Engineer: The target is a helix-turn-helix transcriptional regulator from Desulfobacter: MSIKETLSVKLEKEYGPVTFGRALWAYRKGEEMTQTELAQALGISSSSLCDLEKGRTIPTVRRAAKIAKQLGQSEKMWVQLAVQDSFTDAGLNYRISVA

The starting nanobody, numbered sequentially, is: QVQLVESGGGLVQAGDSLRLSCAASGRTSNILTMAWFRQAPGKEREFVAAIRLIGGKTYYADSVRGRFTISKDNAKNTVNLRMNSLKSEDTAIYYCAASGSLLTEEQITEGRFAYWGQGTQVTVSS

The two are predicted to dock like this:
Amino acid sequence: MSIKETLSVKLEKEYGPVTFGRALWAYRKGEEMTQTELAQALGISSSSLCDLEKGRTIPTVRRAAKIAKQLGQSEKMWVQLAVQDSFTDAGLNYRISVA
Amino acid sequence: QVQLVESGGGLVQAGDSLRLSCAASGRTSNILTMAWFRQAPGKEREFVAAIRLIGGKTYYADSVRGRFTISKDNAKNTVNLRMNSLKSEDTAIYYCAASGSLLTEEQITEGRFAYWGQGTQVTVSS
């Protein structure tokens, strides 16, 4: 068992399974950005960002990959979160991994 | 694509101030982070300063903190580097860089930028 904690593991301990929206919220809070600022950086409205963060919308694979690139982060991680959210939303209990 | 053109370099004396400008043209709406790097003869290129175009967060190398100021002019798609209290060790070719990503501080300092200018020479004589 690793004692090393990543952002994903820490969020899961405090908030349950990590979603795309929770990870995006955590990124924004860690970067000390407002919703307006992050929305501007992503080229979307503040209301769209809020919907993503709250999990009211699940991004497509293409949108998740674009967001990951804009954040300077792993496409693998962010795409995996979006796909996992889609499976969860459909009531499917598979854990998805991107090789 | 994005083109970056640096200007404002020149010969100055130690203790002087100088302002560099970097003008971005082309598909600039996608640019989120801009930076300055420098390279002295026989040395590796090193990070100087960076700015996020949204929110205005800035980053500085320790060697220039307190002396250099990076700023943006959104109306002109221009990023400026005001260099005060110049020293002979500031002599270098200064390069502007830009990225379509917010980038982490580590990525910024490593120079992980997609677009680079041709550079402008700054020479500081004693």

Analyst: Every structure and change in binding here is computed, not measured.

Engineer: Is the nanobody mutant with L32S, G100L and S101E an upgrade or a downgrade?

Analyst: A large predicted downgrade. Originally, L32 in CDR1 rests against target A41, while in CDR3, G100 grazes target Q70 and S101 hydrogen-bonds to target K69's backbone. The mutant has no reliable placement. Lost hydrophobic packing or crowding could each be responsible.

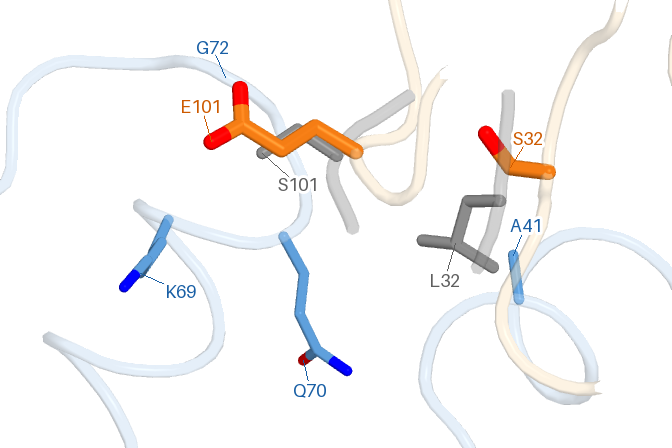
S101E and L32S near target A41, K69, Q70 and G72, with old side chains gray, new ones orange and target residues blue. Dashes in these pictures mark polar contacts in a single prediction; the text counts only contacts that most of the models share.

Engineer: Should I prioritize I31L with I54V?

Analyst: Yes, predicted binding rises, and this becomes the template for further mutations. Neither residue at 31 makes lasting target contact. In CDR2, valine packs against target E37, Q40 and A41 just as isoleucine does. The smaller side chain may fit more comfortably, but the contacts don't explain the gain.

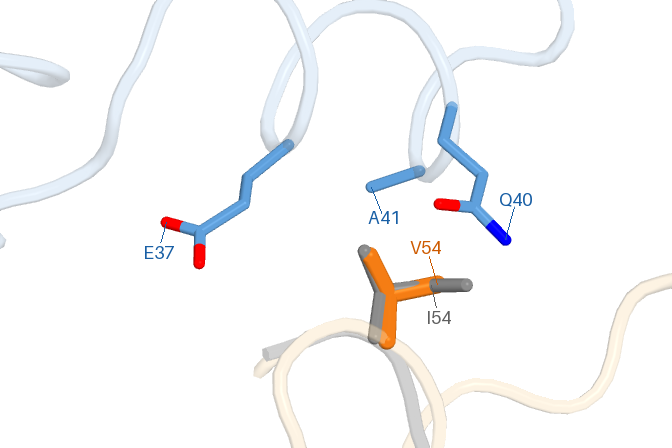
I54V beside target E37, Q40 and A41.

Engineer: Where does G55K with E105Y land relative to the template?

Analyst: Above it in the predictions, so both carry forward. Glycine only brushes target E37, whereas lysine lies against it and hydrogen-bonds to target E32's backbone. A positive charge plausibly suits this acidic patch, though E105Y may contribute despite neither residue there holding a target contact. Binder L102 loses its packing against target M33.

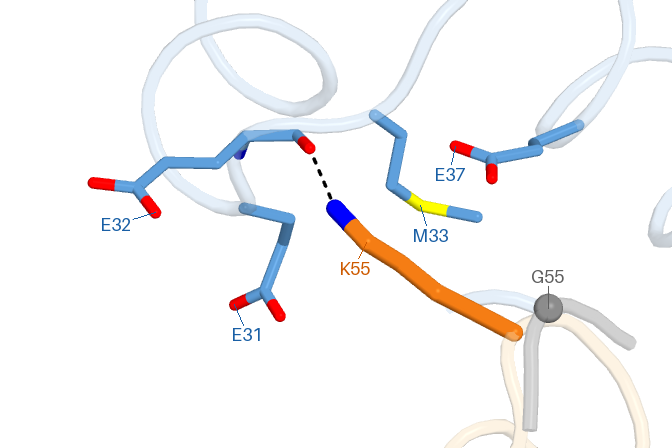
G55K near target E31, E32, M33 and E37.

Engineer: What happens to binding with R52K and L102A?

Analyst: It probably deteriorates sharply. In the template, R52 forms a salt bridge with target E31, and L102 packs against target A41 and pairs backbones with Q70. The mutant finds no convincing pose. Lysine keeps the charge but lacks arginine's reach, and alanine removes hydrophobic bulk; either could matter.

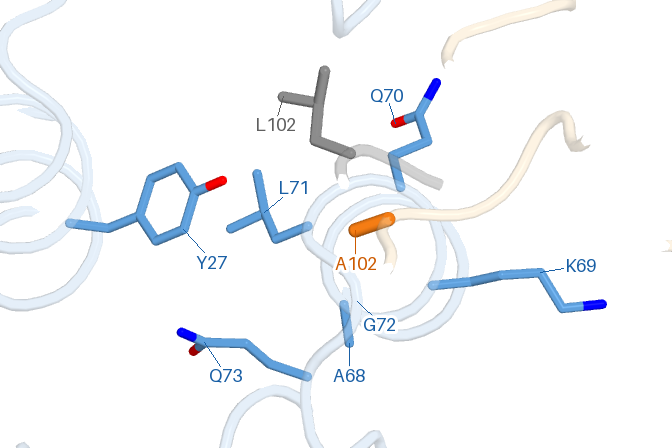
L102A overlaid on the earlier pose, near target Y27, K69, Q70 and L71.

Engineer: Is S101T with E110P an upgrade or a downgrade?

Analyst: Neither; it is a predicted sideways move, so the template stays. Threonine keeps a small hydroxyl side chain and the hydrogen bond to target K69's backbone. Position 110 has no persistent target contact either way.

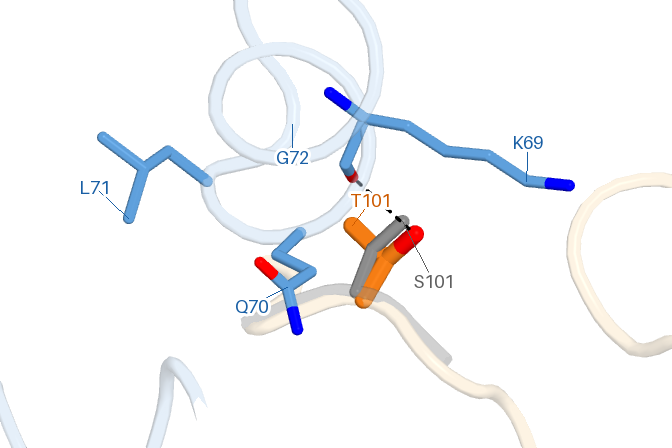
S101T beside target K69, Q70, L71 and G72.

Engineer: Should I prioritize L32D, G100K and Q107D?

Analyst: No, expected binding falls steeply. Template L32 packs against target A41 and Q70, G100 skims K69 and Q70, and Q107 hydrogen-bonds to the target's G72 backbone. The mutant cannot be placed confidently. Burying aspartate at 32, bringing lysine near target K69 or shortening 107 could each be costly.

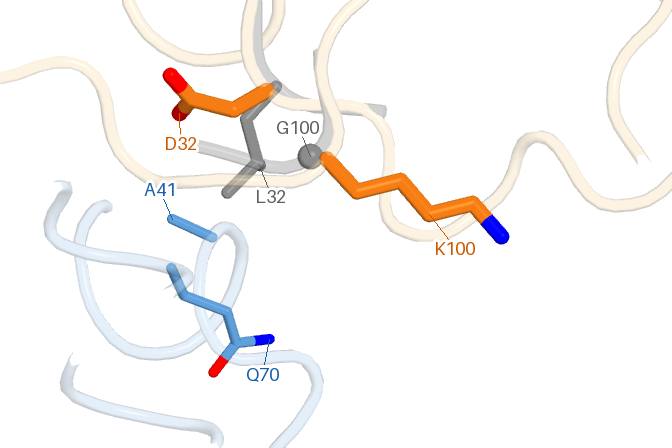
L32D and G100K overlaid on the earlier pose, near target A41 and Q70.

Engineer: Where does K55G with Y105L land?

Analyst: Below the template, as modelled. Glycine gives up the bond to target E32 and most contact with E37, although binder L102 regains target M33. That supports a role for lysine, but 105, still without stable target contact, changes too.

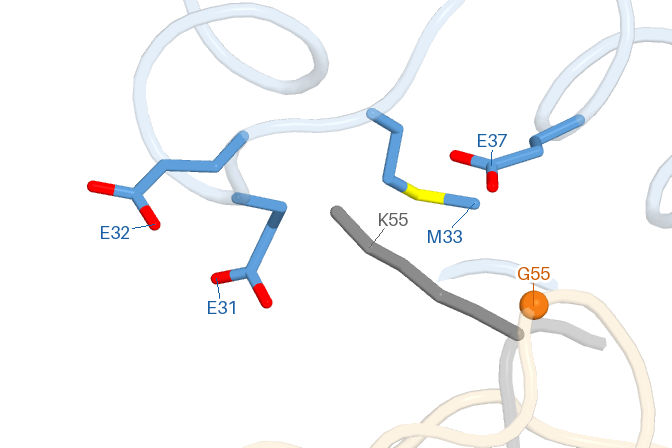
K55G near target E31, E32, M33 and E37.

Engineer: What happens with V54I and Y105L?

Analyst: Binding probably weakens greatly. Isoleucine meets the same target E37, Q40 and A41, and 105 still makes no lasting contact. Elsewhere, binder L32 loses target Q70, S101 gains a bond to target G72's backbone, and L102 picks up target Y27. These shifts don't clearly explain the drop, and either mutation could be responsible.

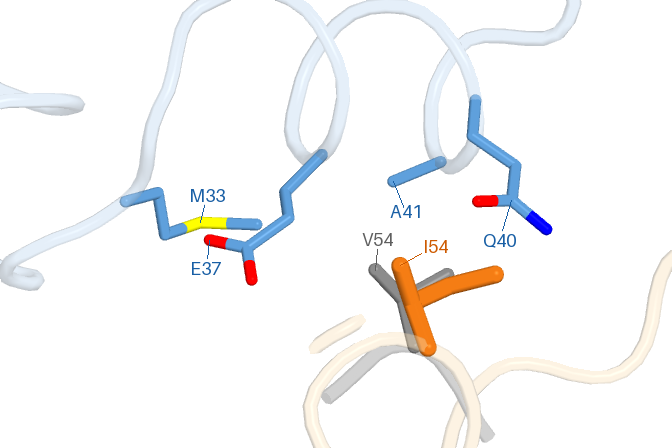
V54I beside target M33, E37, Q40 and A41.

Engineer: Is S101R with L102I an upgrade or a downgrade?

Analyst: A major computed downgrade, with no dependable pose. The template uses these residues to bond to the target's backbone at K69 and Q70 and to pack against A41. Arginine may be too large there, and isoleucine's branching near the backbone may spoil the fit.

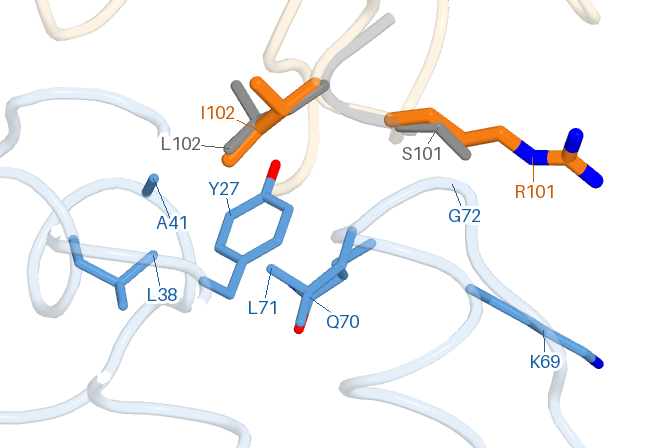
L102I and S101R near target Y27, A41, K69 and Q70.

Engineer: Should I prioritize S101Q with R112H?

Analyst: No, predicted binding drops a long way. Glutamine leans on target K69 without serine's backbone hydrogen bond, and histidine loses arginine's faint touch on target G72. The missing bond seems the likelier cause, though it isn't isolated.

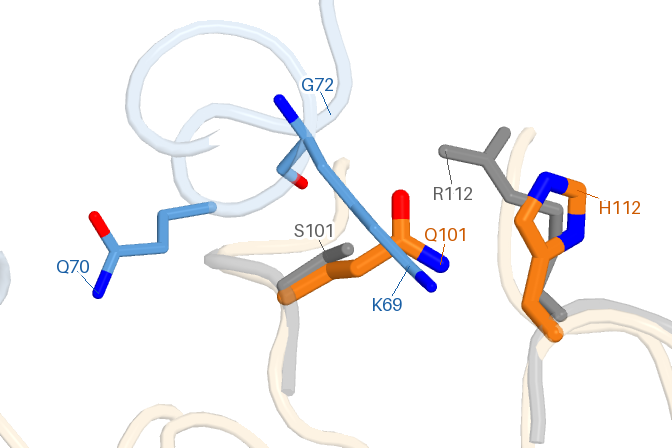
S101Q and R112H near target K69, Q70 and G72.

Engineer: Where does V54L with L102I land?

Analyst: Far below the template in the predictions. L54 keeps target E37 and Q40, and I102 keeps the backbone bond to target Q70, but both lose A41. Binder K55 gains a salt bridge with target E37, apparently not enough to compensate. Side-chain shape seems to matter around that alanine, beyond hydrophobicity alone.

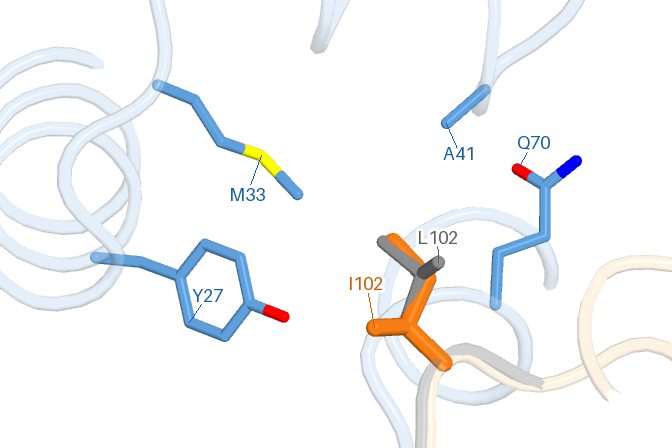
L102I near target Y27, M33, A41 and Q70.

Engineer: What happens with L32Y and R112W?

Analyst: Binding probably suffers heavily, and no credible pose emerges. Tyrosine may be too bulky for leucine's place against target A41 and Q70. Tryptophan also puts a large ring where arginine only grazes target G72.

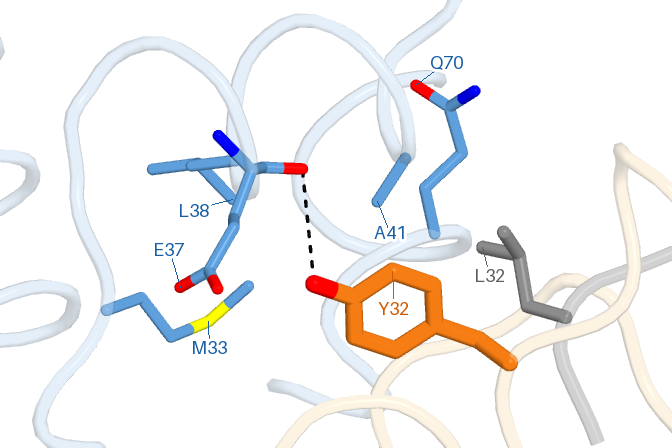
L32Y near target E37, L38, A41 and Q70.

Engineer: Is the L32R, G100S, Q107V mutant an upgrade or a downgrade?

Analyst: A steep predicted downgrade, with its placement uncertain. Arginine brings charge to leucine's packing site on target A41 and Q70, serine adds a side chain near K69 and Q70, and valine lacks glutamine's amide for bonding to target G72. Their effects can't be separated.

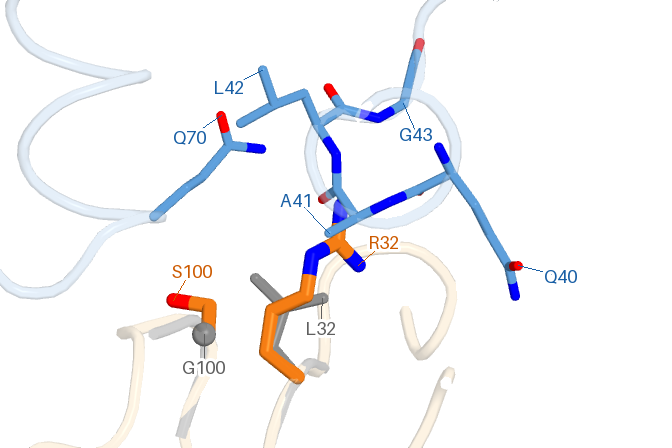
L32R and G100S overlaid on the earlier pose, near target Q40, A41 and Q70.

Engineer: Should I prioritize L32R with V54I?

Analyst: No, expected binding falls sharply, and the pose is unreliable. Both template residues touch target A41. Earlier designs with I54 keep a defined pose, so arginine is the stronger suspect.

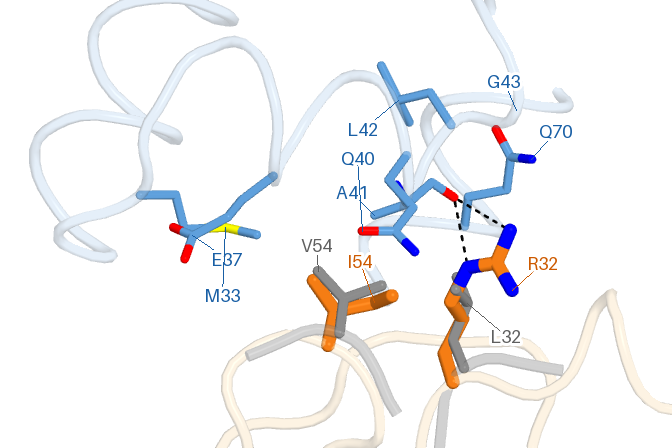
V54I and L32R near target E37, Q40, A41 and Q70.

Engineer: Where does L32W with S101D land?

Analyst: Far below the template, as computed, without a trustworthy pose. Tryptophan may crowd leucine's site at target A41 and Q70. Aspartate replaces the serine bonded to target K69's backbone and, unlike a hydroxyl, normally cannot donate a hydrogen bond.

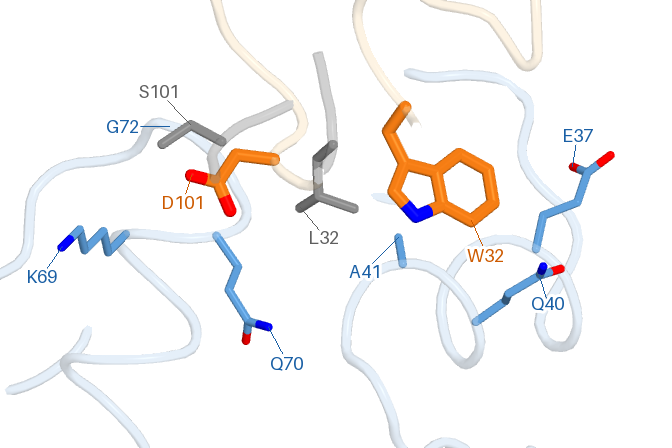
L32W and S101D near target A41, K69, Q70 and G72.

Engineer: What happens with S99V, I108L and A114D?

Analyst: Binding probably improves, and this becomes the template. None of the original CDR3 residues at these positions holds a target contact, nor do V99 and L108, but D114 forms a salt bridge with target K69. That charge pairing is the visible explanation, though the other mutations might help shape the loop.

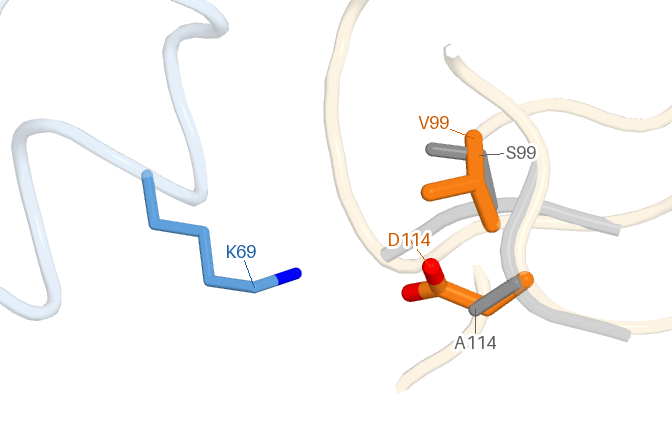
A114D and S99V with target K69.

Engineer: Which design is best overall?

Analyst: That one, carrying I31L, I54V, G55K, S99V, E105Y, I108L and A114D. It is predicted to bind far better than the start, with moderate confidence in its interface: QVQLVESGGGLVQAGDSLRLSCAASGRTSNLLTMAWFRQAPGKEREFVAAIRLVKGKTYYADSVRGRFTISKDNAKNTVNLRMNSLKSEDTAIYYCAAVGSLLTYEQLTEGRFDYWGQGTQVTVSS

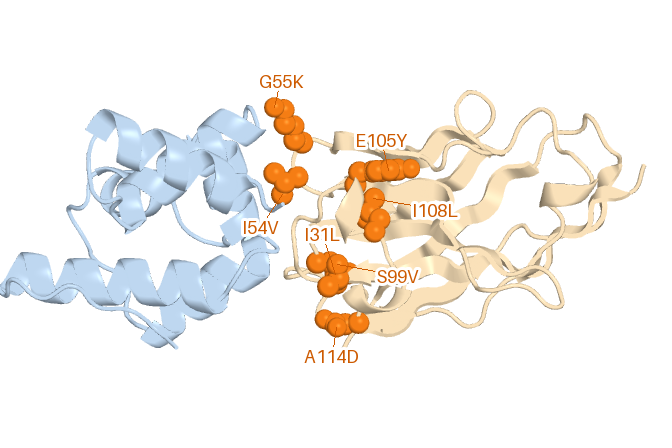
The final complex, with the target pale blue, the binder pale orange and side chains that differ from the start as orange spheres.

Engineer: What does this target want from a binder?

Analyst: The predictions favor compact hydrophobic packing around target A41, from binder L32 and V54, with complementary charges nearby: R52 for target E31, K55 for the E32 and E37 patch, and D114 for K69. CDR3 grips the target's backbone through serine or threonine at 101 for K69, the main chain of L102 for Q70, and Q107 for G72.

They disfavor mutants with polar, charged or aromatic residues at 32, larger aliphatics at 54, long or charged residues at 101, or replacements for R52, G100, L102, Q107 or R112. Those mutations all come in combinations, so each individual preference remains an inference.